An arginine on a helix of the target, a pyridoxamine 5'-phosphate oxidase N-terminal domain-containing protein from Actinomycetes, anchored a cluster of acidic side chains on the second helix of a 64-residue minibinder. All structures and effects described here were predicted by models, and none was tested experimentally.

Target sequence: MTAQQTARRIIEAGNYLTLATANRDGQPWASPVYYTPDGGIDLFWVSRPGSRHSRNIAERAEVGIVIYDSRVPLGDAEAVYLTARAEQVGEADLERYAGVFRRHRPELASFTPERLRTPHPLRLYRAHVLEASVLLNDDGPDIRVPVRVPV

Starting binder: SDATALFTPAEKAEYNKLYDRLISLLKAWEATGGTGKKGDALAKKIKVAAEKLGDHMEKTPFIF

Co-folded model of the target and the binder:
């Protein structure tokens, strides 16, 4: 399996990603979100706009992302590393992107645009991937291998 | 990871109950081919189950 194929598999199989965000002063914050991937280029989740990661994103759109399985045995670790720009999805795109968010996850079926607007507390977020790399589970050097975007 | 880490045991049990109900209804609906009187009745139940699960997730502030 190639580095490209491994990166895509990790992204598509994952349930949670870890966001790395920062405020305008550069104070870092790490937080998990439950996501839907799309096209190897976009990642969607819902959050409260008042959450720390959402407030950070509103100040600085540049985010880091890691996707990995923390329960694998020592020596079996694989991870995808992404740089991305994150934003709250605006009204013009909400119908389309809420549809993407729900597409393959029956538990998300009720997250229509109505549930993602006032008076409801949750909003839809999008990360647009800029760069991707993968840490492979092999005997090679402990380096991240760059992969093509879209992954 | 954070959803399971932040759920109380009661919140997790409720999530699992609502999820399992939704999945069971979807499987039954697929078995009808998604059509007919039985399929339509199941589709209505699926909508209700999905809304209940969404309400639970929305009320659990540590997930999102």

Each mutant was compared with the reference, the best design up to that point.

## Position 61

Proline 61 to valine changed a second-helix residue that grazed target Arg48. My read of the prediction was a probable gain in affinity, and this became the reference. Val61 packed against target Tyr16 and Tyr34, while binder Met57 shifted from target Phe111 to Tyr34 and Leu108. Better nonpolar packing apparently outweighed the loss of binder Glu51's bonds to target Arg115.

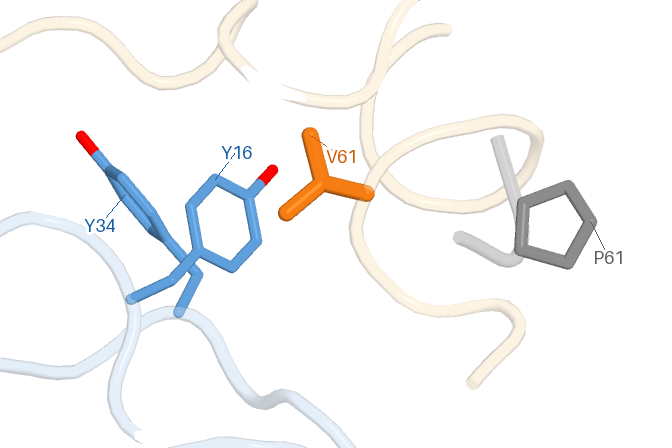
Proline 61 to valine beside target Tyr16 and Tyr34, with the old side chain gray, the new orange and target residues blue. In every panel, a dashed line is a polar contact in that particular model; the text counts only contacts that most of the models share.

## Position 46

Isoleucine 46 to valine shortened a second-helix residue with no stable target contact. Predicted affinity was essentially unaltered, so the reference stood. Valine made no lasting contact either.

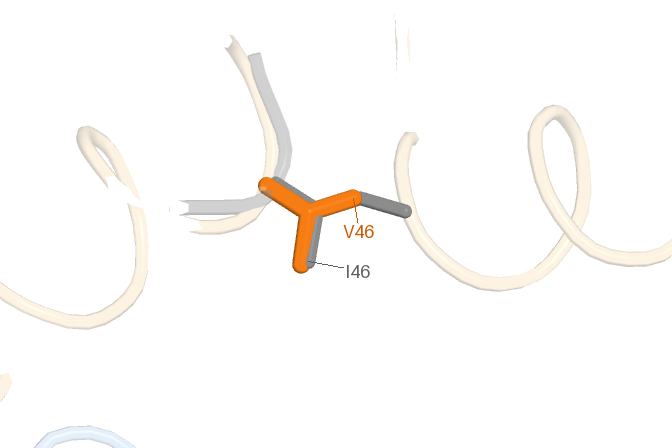
Isoleucine 46 to valine, with no target residue nearby.

## Positions 15, 26 and 62

This mutant combined tyrosine 15 to aspartate, leucine 26 to tryptophan and phenylalanine 62 to tryptophan. Tyr15 had rested on target Glu107, Leu26 had grazed target Pro106, and Phe62 had nestled among target Tyr34, Val46, Leu108, Phe111 and Leu122. Modeling suggested that the binder lost affinity, and the changes were dropped.

In an altered pose, Asp15 paired with target Arg115, Trp26 met target Thr118 and Pro119, and Trp62 made a backbone hydrogen bond to target Tyr16. Tryptophan may have been too large for Phe62's pocket, though no change was isolated.

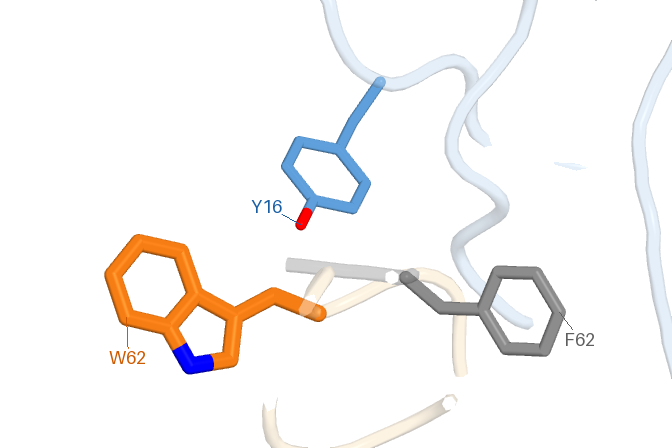
Phenylalanine 62 to tryptophan near target Tyr16, with the old binder overlaid on the new pose.

## Position 19

Tyrosine 19 to valine removed a first-helix ring lying against target Pro106 and Glu107. According to the structural model, binding decreased sharply, so tyrosine stayed. No reliable pose emerged; valine was probably too short to cover this patch, and it also favors helices less.

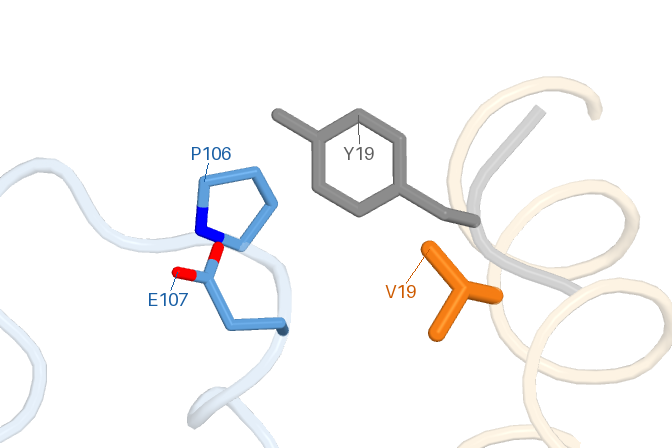
Tyrosine 19 to valine, with target Pro106 and Glu107.

## Positions 63 and 64

Isoleucine 63 to arginine and phenylalanine 64 to histidine altered the binder's tail, where Ile63 had brushed target Arg48 and Phe64 had rested on target Pro32. The predicted binding verdict was favorable, and both were carried forward. Arg63 made a backbone hydrogen bond to target Arg48, while His64 skimmed target Ser47, Arg48, Ser51 and His53. A polar tail plausibly suited this polar edge, but the credit could not be divided.

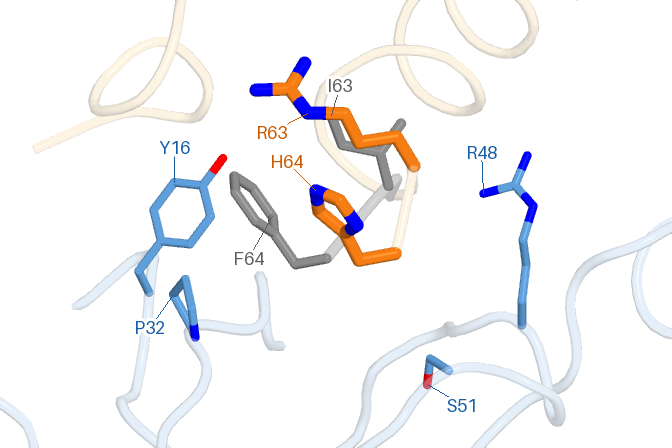
Isoleucine 63 to arginine and phenylalanine 64 to histidine, with target Tyr16, Pro32, Arg48 and Ser51.

## Positions 2, 3 and 23

Aspartate 2 to tyrosine came with alanine 3 to serine and isoleucine 23 to threonine. Asp2 had lightly touched target Tyr16 and its surroundings, Ala3 had engaged target Tyr16 and Tyr34, and Ile23 had leaned on target Pro106. I read the prediction as probably no real difference, and the reference stood. Tyr2 packed against target Tyr16, but binder Ala5 lost that contact and Ser3 and Thr23 made only glancing ones, suggesting an even trade.

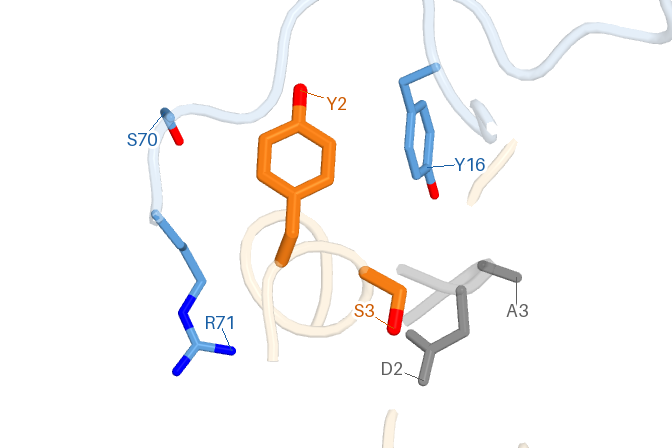
Aspartate 2 to tyrosine and alanine 3 to serine, with target Tyr16, Ser70 and Arg71.

## Position 34

Glycine 34 to lysine added charge at a binder loop position without steady target contact. Computed affinity was about the same, and glycine stayed. Lysine also found no partner.

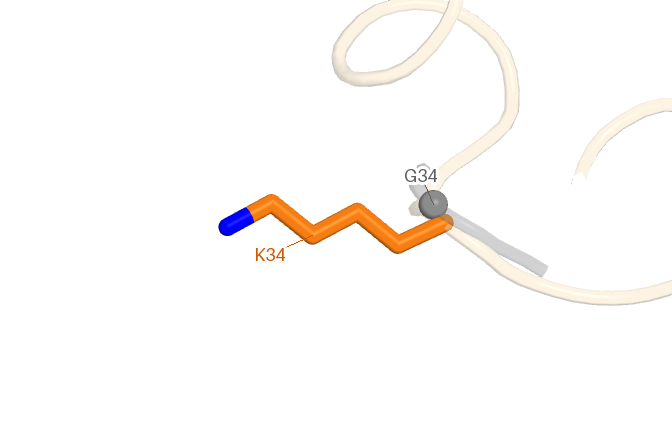
Glycine 34 to lysine, with no target residue in range.

## Positions 6, 7 and 8

Leucine 6 to phenylalanine, phenylalanine 7 to leucine and threonine 8 to serine altered the opening loop. Of these, only Leu6 had engaged the target, at Tyr16 and Pro32. Modeling suggested that the binder gained affinity, making this the reference.

Phe6 kept both partners, while Leu7 and Ser8 had none. Binder Glu58 gained a backbone hydrogen bond to target Arg48, though binder Tyr15 and Val61 loosened from target Glu107 and Tyr16, respectively. Aromatic packing by Phe6 was a plausible cause, but was not isolated.

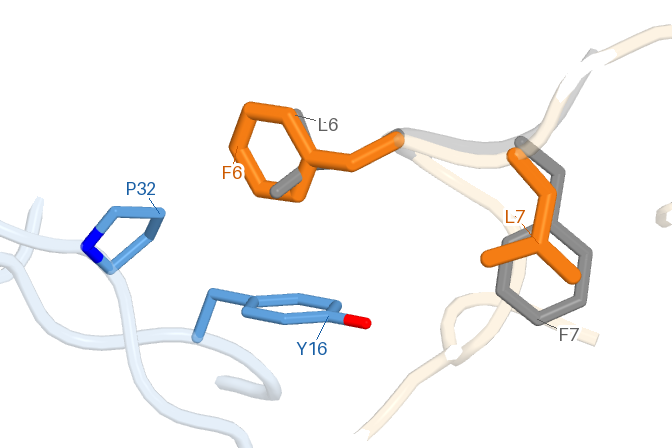
Leucine 6 to phenylalanine and phenylalanine 7 to leucine, with target Tyr16 and Pro32.

## Position 23

Isoleucine 23 to threonine, now alone, changed a residue resting on target Pro106. The structural model left binding about unaffected, and isoleucine stayed. Threonine lost the contact, which was therefore probably dispensable.

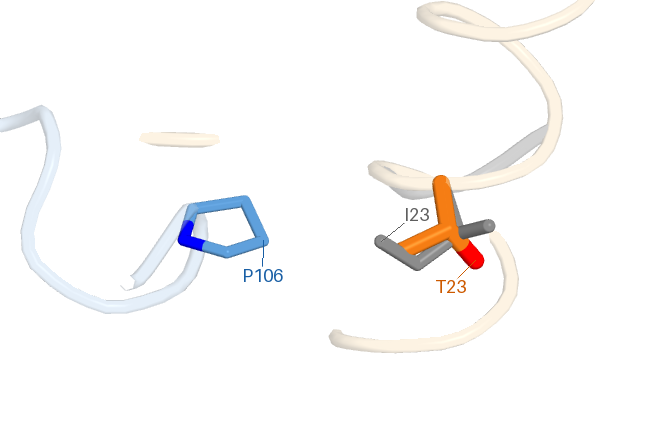
Isoleucine 23 to threonine beside target Pro106.

## Positions 53 and 63

Leucine 53 to glutamate accompanied arginine 63 to serine. Leu53 had packed against target Glu107, and Arg63 had hydrogen-bonded to target Arg48. The computed binding verdict was strongly unfavorable, and both were discarded. The binder could not be placed reliably. Repulsion between Glu53 and target Glu107 seemed likely, although losing Arg63 may also have mattered.

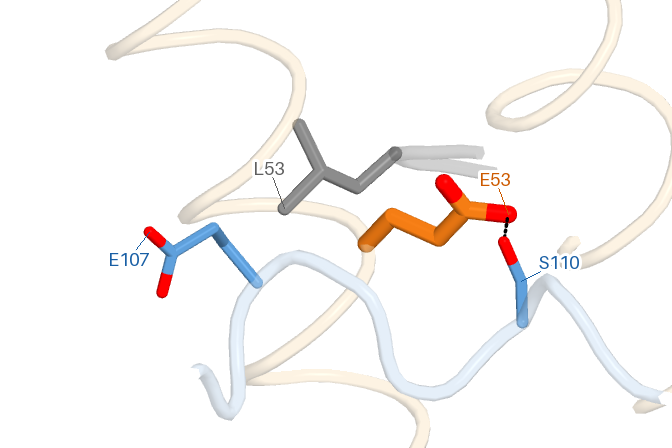
Leucine 53 to glutamate, with target Glu107 and Ser110.

## Position 5

Alanine 5 to lysine lengthened a loop residue lying against target Tyr16. My read of the model was probably no real difference in affinity, and alanine stayed. Lysine kept the contact, suggesting that extra length added little.

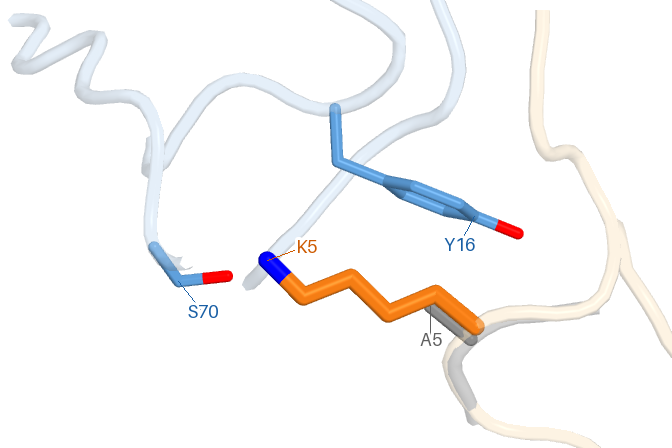
Alanine 5 to lysine, with target Tyr16 and Ser70.

## Positions 50 and 63

Alanine 50 to tryptophan and arginine 63 to tryptophan replaced residues making backbone hydrogen bonds to target Ser110 and Arg48, respectively. Predicted affinity was severely compromised, so the reference stood. Trp50 packed against target Ala109 and Ser110, and Trp63 against target Arg48, but both hydrogen bonds vanished. Bulk at either position may have prevented a close approach.

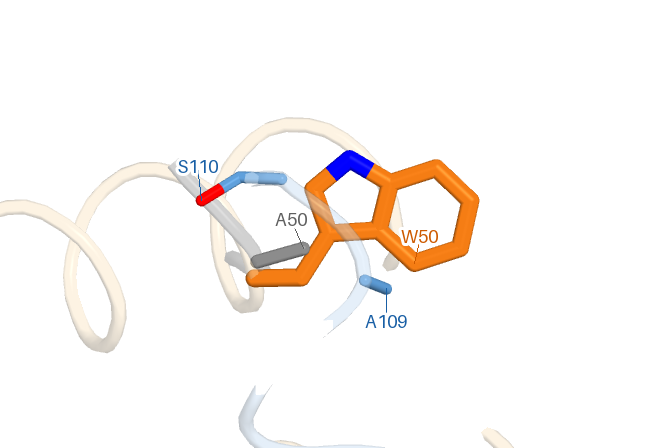
Alanine 50 to tryptophan, with target Ala109 and Ser110.

## Position 15

Tyrosine 15 to leucine replaced a first-helix ring that by now only grazed target Glu107. Modeling suggested a loss of affinity, and tyrosine stayed. Leucine made no steady contact, but so small a difference did not explain the result.

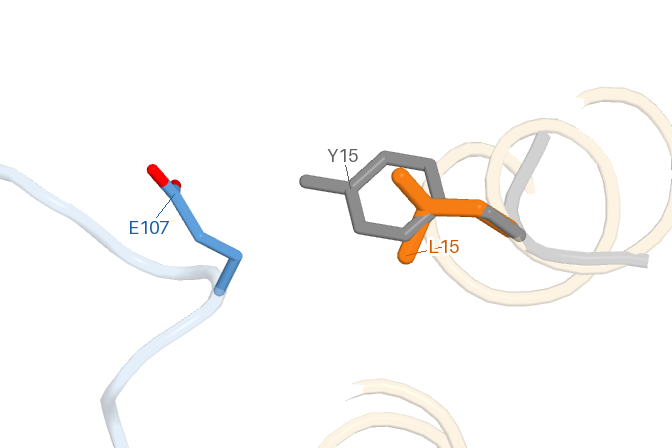
Tyrosine 15 to leucine near target Glu107.

## Position 64

Histidine 64 to glutamine changed the terminal residue, which had skimmed target Ser47, Arg48, Ser51 and His53. According to the model, binding was largely unaffected, and histidine stayed. Gln64 formed a main-chain hydrogen bond with the backbone of target Arg48, perhaps worth little at a chain end.

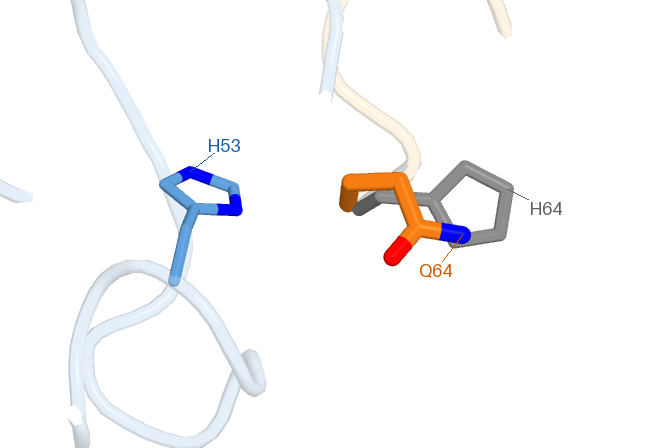
Histidine 64 to glutamine near target His53.

## Positions 6 and 15

Phenylalanine 6 to methionine and tyrosine 15 to methionine removed one ring from target Tyr16 and Pro32 and another from beside target Glu107. The predicted binding verdict was unfavorable, and neither was kept. Met6 retained its partners, while Met15 had none. Binder Val61 regained target Tyr16, but binder Glu58 lost its bond to target Arg48. Given the leucine result, losing Tyr15 might alone have been enough.

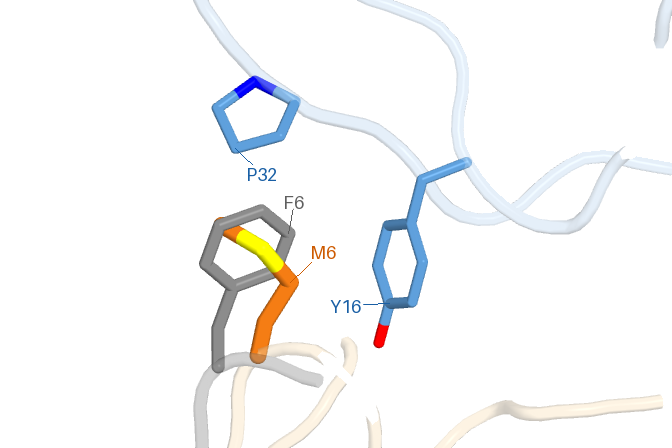
Phenylalanine 6 to methionine, with target Tyr16 and Pro32.

## Position 6

Phenylalanine 6 to tyrosine added a hydroxyl to the ring against target Tyr16 and Pro32. I read the predicted affinity as probably unchanged, and phenylalanine stayed. Tyrosine held the same contacts, presumably through the ring they share.

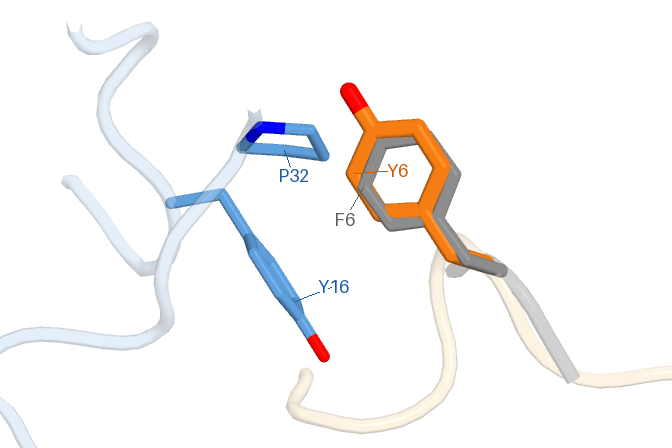
Phenylalanine 6 to tyrosine, with target Tyr16 and Pro32.

## Position 51

Glutamate 51 to leucine removed a charge in faint contact with target Ser110 and Arg115. Modeling suggested that the binder retained its affinity, and the reference stood. Leucine brushed the same residues; with the salt bridge already gone, there was probably little to lose.

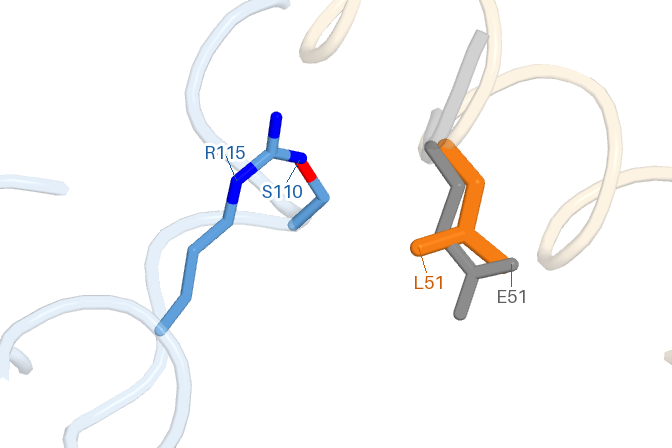
Glutamate 51 to leucine, with target Ser110 and Arg115.

## What the predictions favored

The best design, predicted to be far better than the start, carried Phe6, Leu7, Ser8, Val61, Arg63 and His64.

Final binder: SDATAFLSPAEKAEYNKLYDRLISLLKAWEATGGTGKKGDALAKKIKVAAEKLGDHMEKTVFRH

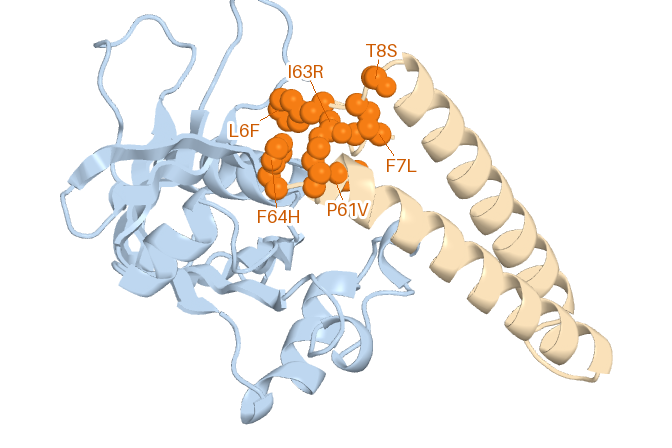
The final complex, with the target pale blue, the binder pale orange and changed side chains as orange spheres.

The predictions favored a nonpolar center, with binder Met57, Val61 and Phe62 around target Tyr34, and Phe62 reaching target Val46, Leu108, Phe111 and Leu122. Phenylalanine or tyrosine at binder position 6 suited target Tyr16 and Pro32. Near target Glu107, the binder did best with Tyr15, Tyr19 and a nonpolar Leu53.

Polar contacts completed the modeled interface: binder Asp55 and Glu58, never varied, paired with target Arg115, while a small Ala50 and a polar Arg63 hydrogen-bonded to target Ser110 and Arg48, respectively. Binder positions 5, 23, 34, 46, 51 and 64 tolerated the single changes tried.

The predictions argued against removing the ring of binder Tyr15 or Tyr19. Less certainly, because those changes came in combination, they also disfavored an acid at position 53 and tryptophan at 50, 62 or 63.